A helical minibinder against a YlbF family regulator

A phenylalanine on the face of a helix is the landmark of this site on a YlbF family regulator from Bacillota. Around it lie charged side chains and, farther along, a patch of hydrophobic ones. All structures and outcomes described here are computed, and none comes from an experiment.

Target sequence: MYKEARNIADEFSRITREVPGSIKFYLDEKNICDKAISDIRHFAEFNKTDRTTDRKLIRTLREYSKRRREADDNIKILKPLAEFIDNNSVALNRLDQLRGEMKKMAQYVESDRVYKPRILEELFEGR

Starting binder, 94 residues: DEEEKARSKLIKRAQKLYFKFLRKARRRRRRRDDDDDDDEDEKELKKLLKKVKKIRKKLEDAQIAYVFTGDVEAFRKKMKEIEKKVDELEKKAD

Modelled complex:
């Protein structure tokens, strides 16, 4: 039973880290695509190009536009969960603390235990 | 073409690396015993993600240079250089 609870807590902790990192990746991707699209537009505006170069420009523009859309879609899908994670950071930090406490108790349960009196210490010594 | 396919594959491989490192790097398993281990794992994650970000930038710079210059040989050479770096990082990702 405790191994299943630990696995669930581990997966939840992993997700709360990965969602913000994924958002950052897609934001960076979107920025890269925006800059590339801008460069292509300015190149086409200020330079005479032949037909071969024009075809490359259009293909490259289409590629960056599709990648930008994919990045934006992923941000939109993940954004509600990212907002939940951001708004509940205190509770999520407490869950991480409890996960660590579960791990320490599991290690104690699985180890050779040495009983240490906490209340009756004087009685044990008087023997 | 084949050059564009090679680039597209490297872009996808770099993206997979990013998420692989992101998934692996944070093993919040110690509580009190080894705080330094967490710091070392976090520093290693940042280093690996930074390397992937540099590869992404190189791929886009190479594409723009290729579009602007038409130099196929320079582009192929750059793709081979980048592929070697991606290969090295994939070995680290296990």
């Amino acid at each position: 039973m405790y191994k299943e609870a630990r696995n669930i807590a581990d997966e939840f902790s992993r997700i709360t880290r990965e969602v913000p990192g994924s958002i950052k990746f897609y934001l960076d991707e979107k920025n890269i695509c925006d800059k590339a699209i801008s460069d292509i537009r300015h190149f086409a505006e200020f330079n005479k190009t032949d037909r071969t170069t024009d075809r490359k420009l259009i293909r490259t523009l289409r590629e960056y536009s599709k990648r930008r859309r994919e990045a934006d879609d992923n941000i939109k899908i993940l954004k509600p969960l990212a907002e939940f994670i951001d708004n509940n950071s205190v509770a999520l930090n407490r869950l991480d603390q409890l996960r660590g406490e579960m791990k320490k108790m599991a290690q104690y349960v699985e180890s050779d235990r040495v009983y240490k009196p906490r209340i009756l210490e004087e009685l044990f010594e008087g023997r | 073409d084949e050059e564009e396919k090679a680039r597209s594959k490297l872009i996808k491989r770099a993206q997979k690396l990013y998420f692989k490192f992101l998934r692996k790097a944070r093993r919040r398993r110690r509580r009190r015993d080894d705080d330094d281990d967490d710091d070392e794992d976090e520093k290693e994650l940042k280093k690996l993600l930074k390397k992937v970000k540099k590869i992404r930038k190189k791929l886009e710079d190479a594409q723009i240079a290729y579009v602007f210059t038409g130099d196929v040989e320079a582009f192929r050479k750059k793709m081979k250089e980048i592929e070697k770096k991606v290969d090295e990082l994939e070995k680290k990702a296990d």

The binder has two helices joined by a highly charged loop. At the start, binder Q15, Y18, F19 and R56 surround target F25, while binder I64, V67 and F68 rest against target A36, D39, I40, F43, L57 and T60. Substitutions are always in the binder, and each variant is built on and compared with the running best, initially the starting design.

1. R7->V with Y66->N is strongly disfavored by the calculation. R7, in the first helix, had a salt bridge to target E63 and a hydrogen bond to target Y64; Y66, in the second, lay against target K56 and hydrogen-bonded to it. The variant has no reliable placement, and either loss could be responsible.

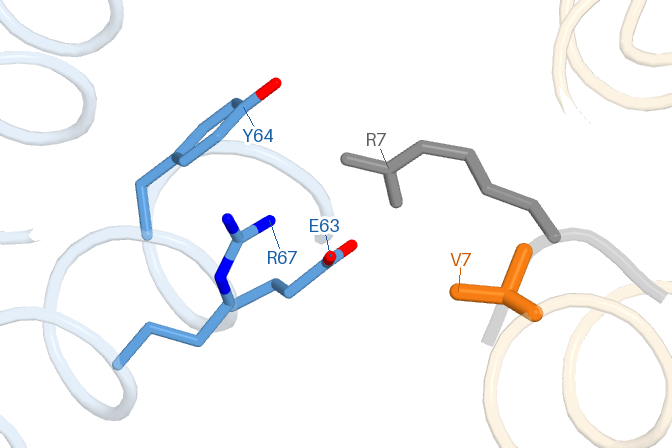
R7->V overlaid on the earlier pose near target E63, Y64 and R67, with the old side chain gray, the new one orange and target residues blue. Here and below, any dashes link polar atoms that lie close in one sampled model; only those that persist from model to model count as bonds in the text.

2. The calculation strongly disfavors R29->S with Q63->V, leaving the binding mode uncertain. Binder R29, in the loop, had no lasting contact, whereas binder Q63 hydrogen-bonded to target T60. Valine cannot make that bond, which may contribute.

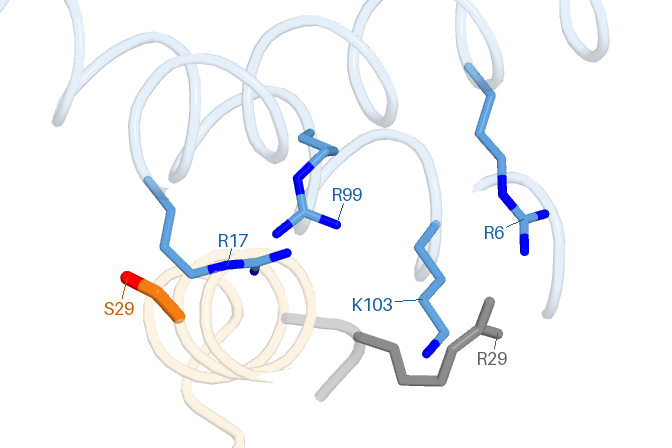
R29->S overlaid on the earlier pose, with target R6, R17, R99 and K103.

3. R28->N with R56->W is also strongly disfavored, and no dependable complex emerges. Binder R28 has no stable partner at this stage. R56, in the second helix, lay against target F25 and paired with target E29; tryptophan offers a broad surface but no charge for that pairing.

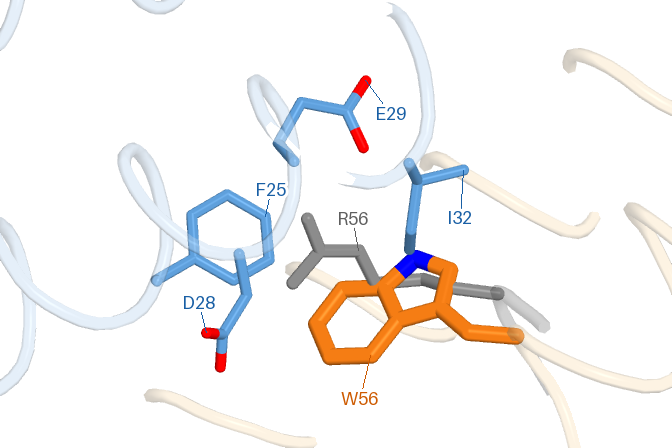
R56->W beside target F25, D28, E29 and I32.

4. Combining Y18->M and R23->F is heavily disfavored. Binder Y18 touched target F25 and hydrogen-bonded to the backbone of target G21, while R23 lay along target R14 and E18. Both replacements remove polar groups from the first helix, but without a trustworthy pose their effects cannot be traced.

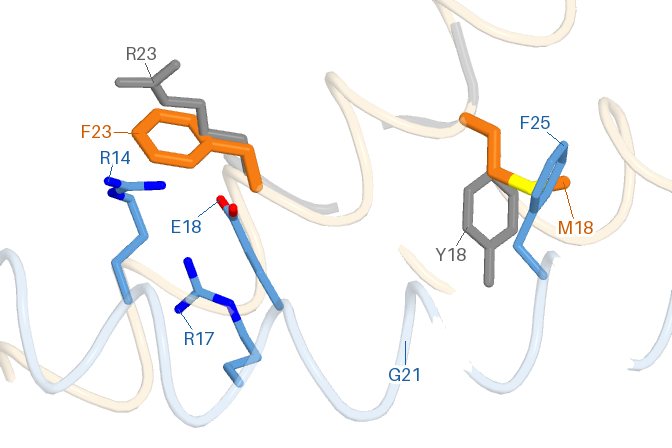
R23->F and Y18->M overlaid on the earlier pose, with target R14, R17, E18, G21 and F25.

5. R29->E with Q63->H is favored by the calculation and becomes the running best. The pose shifts, and binder H63 both packs against and hydrogen-bonds to target Y64, replacing glutamine's bond to target T60. Binder I64 also reaches that tyrosine, though V67 leaves target L57. Binder position 29 still has no regular partner, so histidine's combination of ring and polar atoms is the likelier explanation, although it is not tested alone.

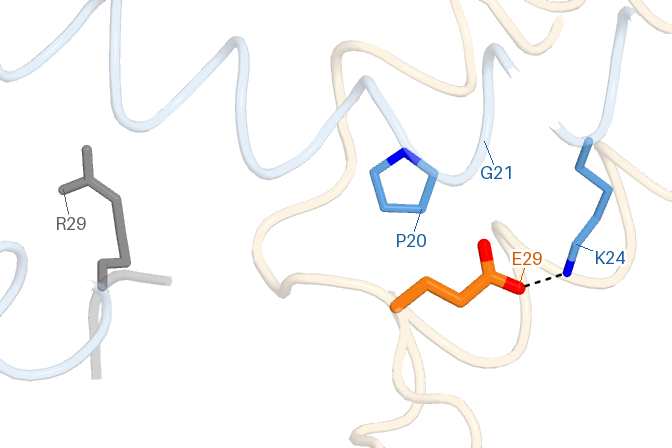
R29->E with the old binder overlaid on the new pose, near target P20, G21 and K24.

6. The pair R7->N and R23->N is strongly disfavored. The arginines formed salt bridges with target E63 and E18, respectively; N7 now has no lasting contact and N23 only grazes the surface. Asparagine is probably too short, as well as uncharged. Binder H63 also stops packing against target Y64.

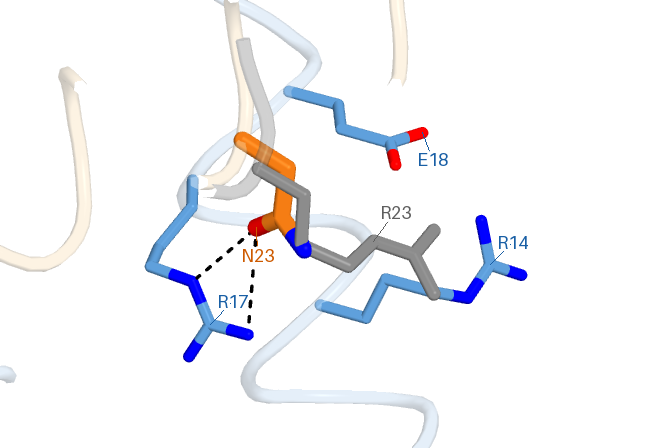
R23->N with the old binder overlaid on the new pose, near target R14, R17 and E18.

7. R7->Q with R56->I is disfavored by a wide margin. Q7 gives up target E63 and Y64 and merely brushes target R67. I56 still touches target F25 but loses arginine's hydrogen bond to that residue's backbone and its salt bridge to target E29. Hydrophobic contact appears not to make up for the lost polar links.

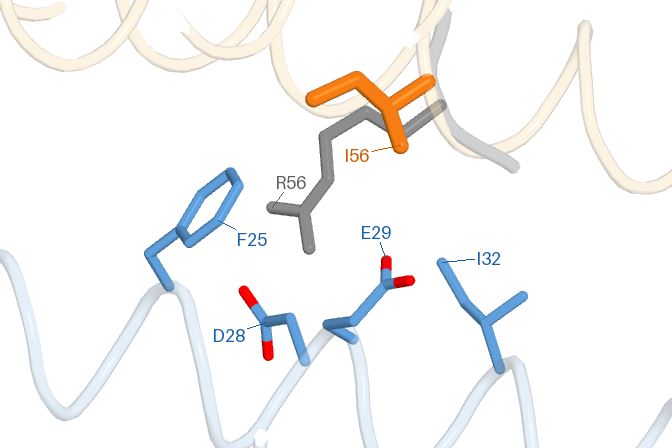
R56->I beside target F25, D28, E29 and I32.

8. F19->L with R30->K is strongly disfavored and cannot be placed with confidence. Binder F19 covered target S22, F25 and Y26, whereas loop residue R30 had no consistent contact. Since lysine keeps the loop's charge, loss of the aromatic ring is the more plausible cause.

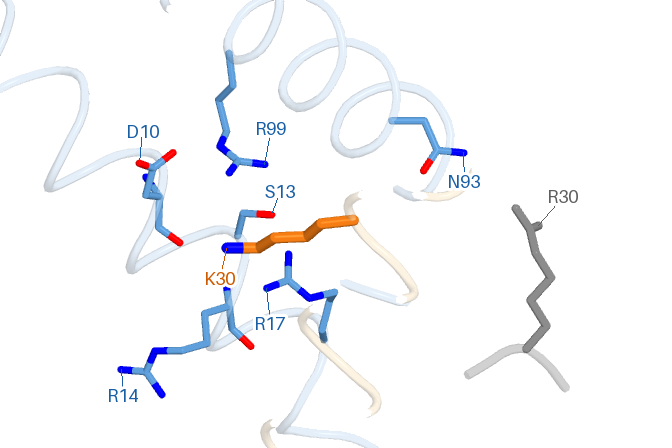
R30->K overlaid on the earlier pose, with target D10, S13, R14, R17, N93 and R99.

9. The calculation heavily disfavors R7->W with V67->F, and finds no convincing pose. Tryptophan cannot keep the salt bridge to target E63, and phenylalanine may be too bulky where binder V67 fitted against target K56 and T60.

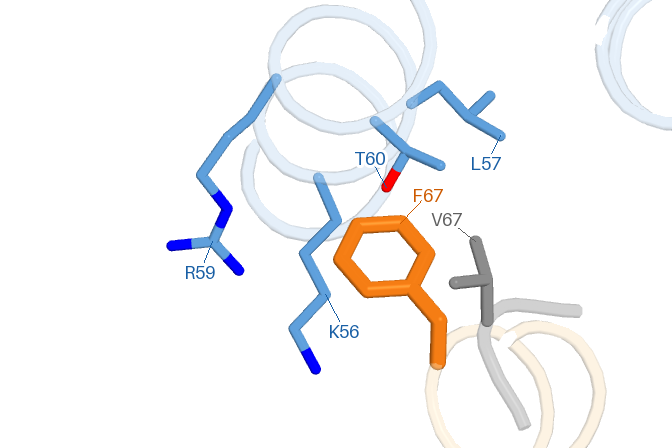
V67->F beside target K56, L57, R59 and T60.

10. R23->L with A25->R is strongly disfavored, again without a settled placement. Leucine cannot form the salt bridge R23 had with target E18. Binder A25 had no steady partner, and arginine there adds positive charge to an already basic stretch of loop, possibly an extra cost.

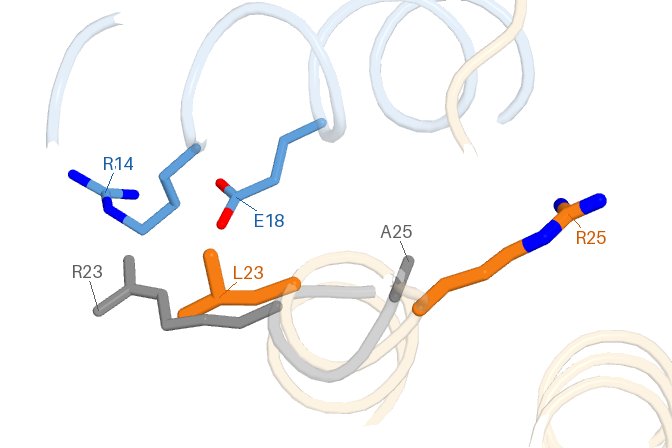
R23->L and A25->R overlaid on the earlier pose, with target R14 and E18.

11. Q15->K with E60->A is favored, and both substitutions are carried forward. Binder K15 lies against target F25 as glutamine did. A60 keeps contact with target Y64 but gives up glutamate's hydrogen bond to it, packing on target I32 and salt bridge to target R67. Binder R7 also loses its bond to target Y64. These contacts do not explain the gain, though alanine suits a helix and may avoid the cost of burying a charge.

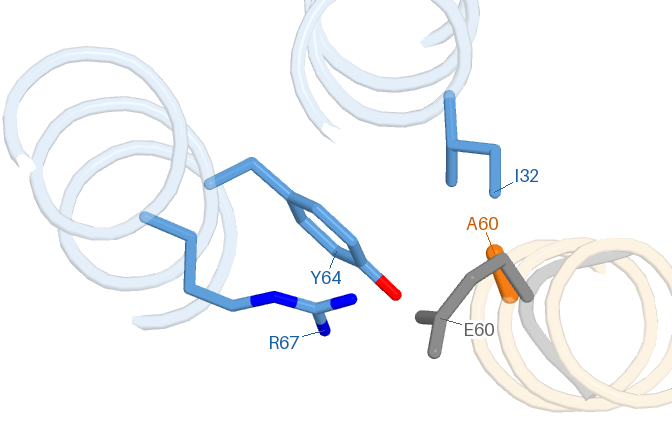
E60->A beside target I32, Y64 and R67.

12. L22->I with R56->Y is disfavored. I22 keeps leucine's contacts with target E18 and G21. Y56 spreads over target F25, E29 and I32 but lacks arginine's salt bridge and backbone hydrogen bond, suggesting again that packing is not enough here. Binder A60 also parts from target Y64.

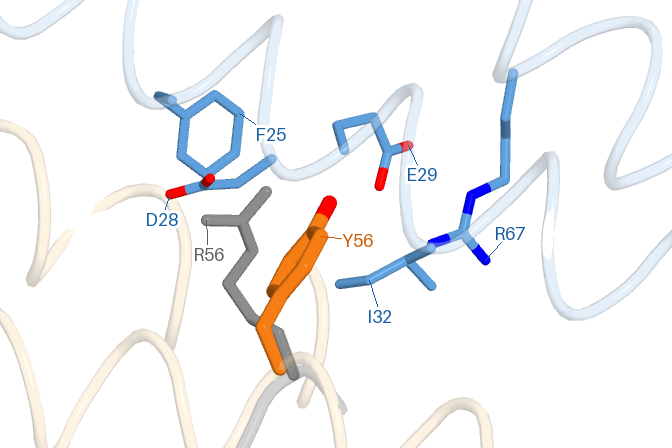
R56->Y beside target F25, D28, E29, I32 and R67.

13. The calculation disfavors R56->G with D61->W. Glycine abandons target F25 and E29, scarcely reaches target I32 and may loosen the second helix. Binder W61, like the aspartate before it, finds no lasting partner, so its bulk adds no interface.

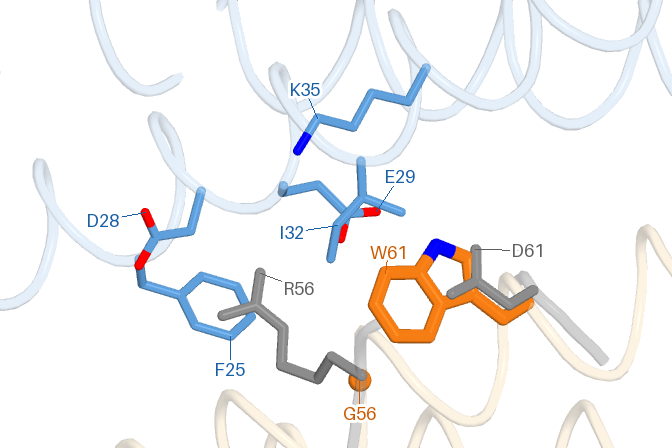
R56->G and D61->W with target F25, D28, E29, I32 and K35.

14. K15->L with L22->F is disfavored. Binder L15 still meets target F25, and F22 adds target R17 to leucine's contacts with target E18 and G21. Binder R23, however, no longer packs against target R14, perhaps because the larger ring displaces it.

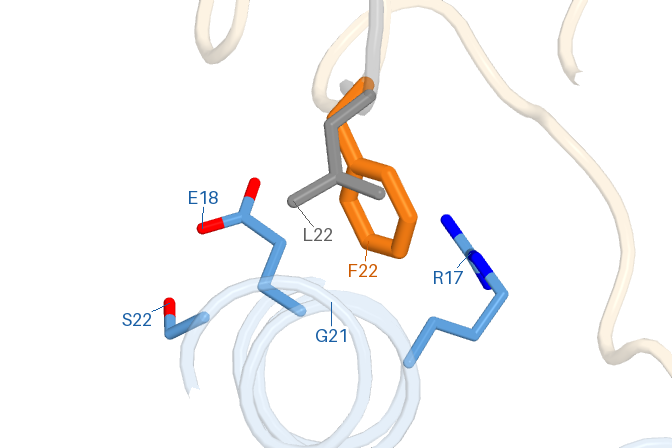
L22->F beside target R17, E18, G21 and S22.

15. K53->S with I64->L is strongly disfavored. The pose shifts: binder position 53 trades a salt bridge with target D28 for a hydrogen bond to target R67, and position 64 leaves target A36, I40 and Y64 for target L78. The first helix loses contacts at target R14, E18 and G21. Either original side chain may help hold the binder in register.

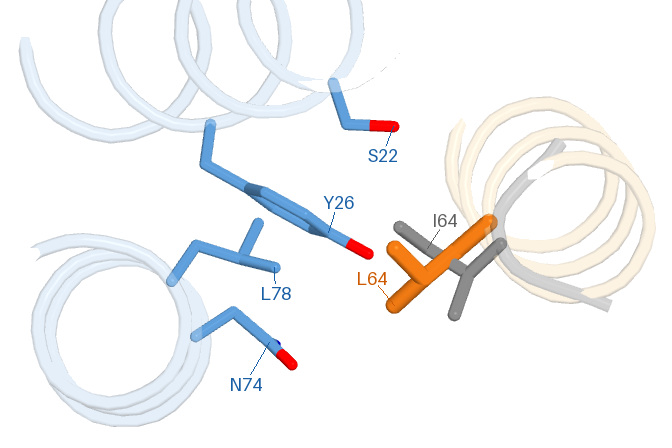
I64->L with the old binder overlaid on the new pose, near target S22, Y26, N74 and L78.

16. A25->K with E29->D is neither favored nor disfavored, and the running best stays. Binder position 25 now hydrogen-bonds to target R17 through its backbone, which alanine and lysine do equally. Neither acid at binder position 29 makes a steady contact.

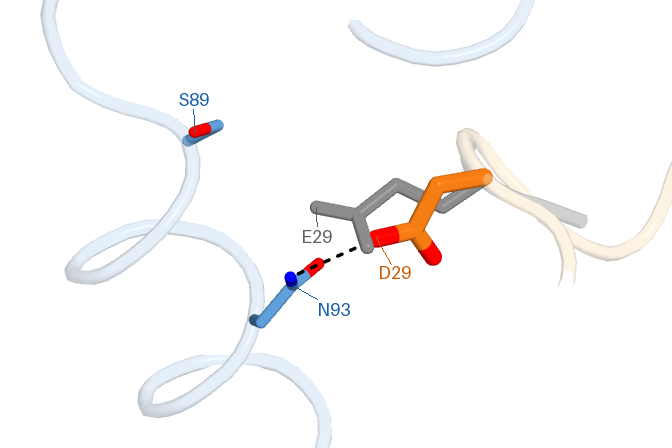
E29->D with target S89 and N93.

17. Y18->R with L22->F is disfavored by the calculation. Binder R18 reproduces tyrosine's contacts with target G21 and F25, but F22 keeps only target E18. Binder F19 loses target S22, and binder R26 replaces R23 against target R14. Both variants containing F22 disturb R23, hinting that the ring fits poorly.

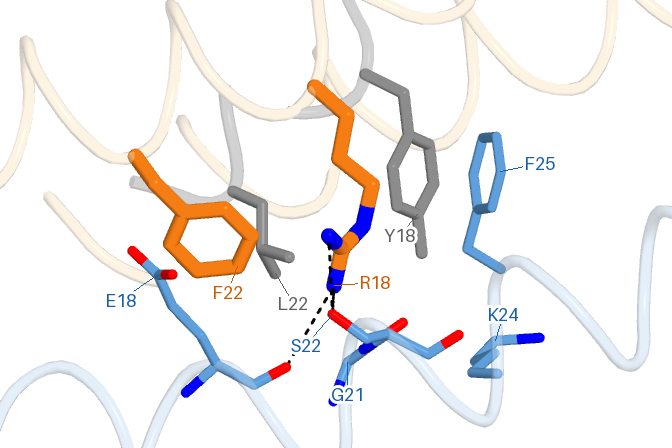
Y18->R and L22->F with target E18, G21, S22, K24 and F25.

18. R28->E with Y66->I is strongly disfavored and yields no reliable pose. Binder Y66 by now hardly meets target K56, whereas loop residue R28 lies against target T16, R17 and L92, hydrogen-bonds to T16 and pairs with target D96. Reversing its charge would set one acid against another, the likelier source of the penalty.

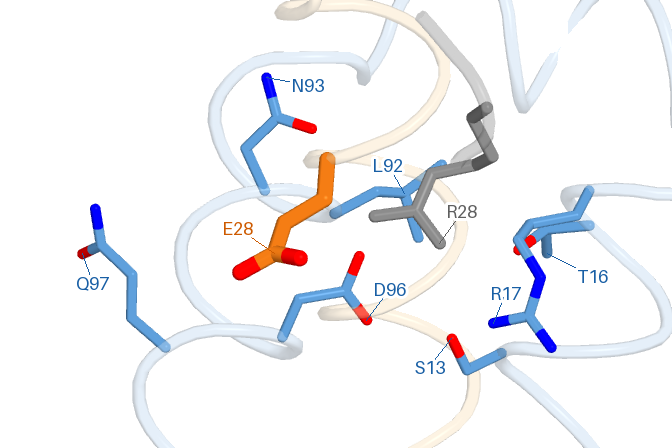
R28->E overlaid on the earlier pose, with target S13, T16, R17, L92, N93, D96 and Q97.

The best design overall is variant 11, carrying Q15->K, R29->E, E60->A and Q63->H. The calculation favors it strongly over the start and models its interface with confidence.

Final sequence: DEEEKARSKLIKRAKKLYFKFLRKARRRERRRDDDDDDDEDEKELKKLLKKVKKIRKKLADAHIAYVFTGDVEAFRKKMKEIEKKVDELEKKAD

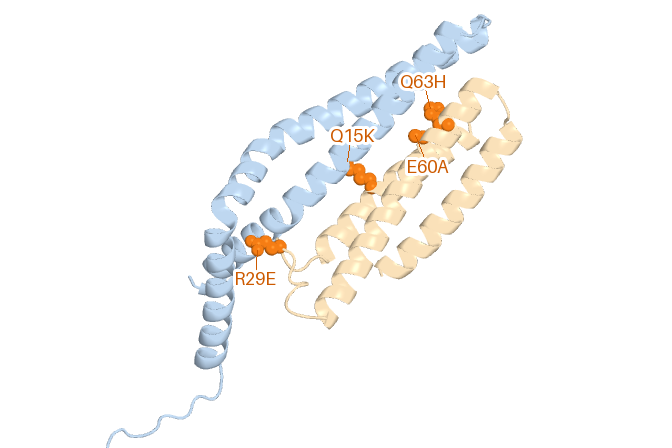
The final complex, with the target pale blue, the binder pale orange and side chains that differ from the start as orange spheres.

The predictions favor a binder that encloses target F25 with aromatic Y18 and F19 and the long side chains of K15 and R56, with leucine at binder position 22 beside target G21. Target Y64 is well served by a polar ring, binder H63, next to a small A60. Binder I64, V67 and F68 supply hydrophobic cover from target A36 to F43 and around target L57 and T60.

The predictions also favor long, basic side chains opposite the target's acids: binder R7 for target E63, R28 for target D96, K53 for target D28 and R56 for target E29. Binder R23, beside target R14, is likewise best kept. Changes to avoid include neutral replacements for these residues, an acid at binder position 28, and larger rings at binder positions 22 and 67. Because every variant pairs two substitutions, each single-position preference remains an inference.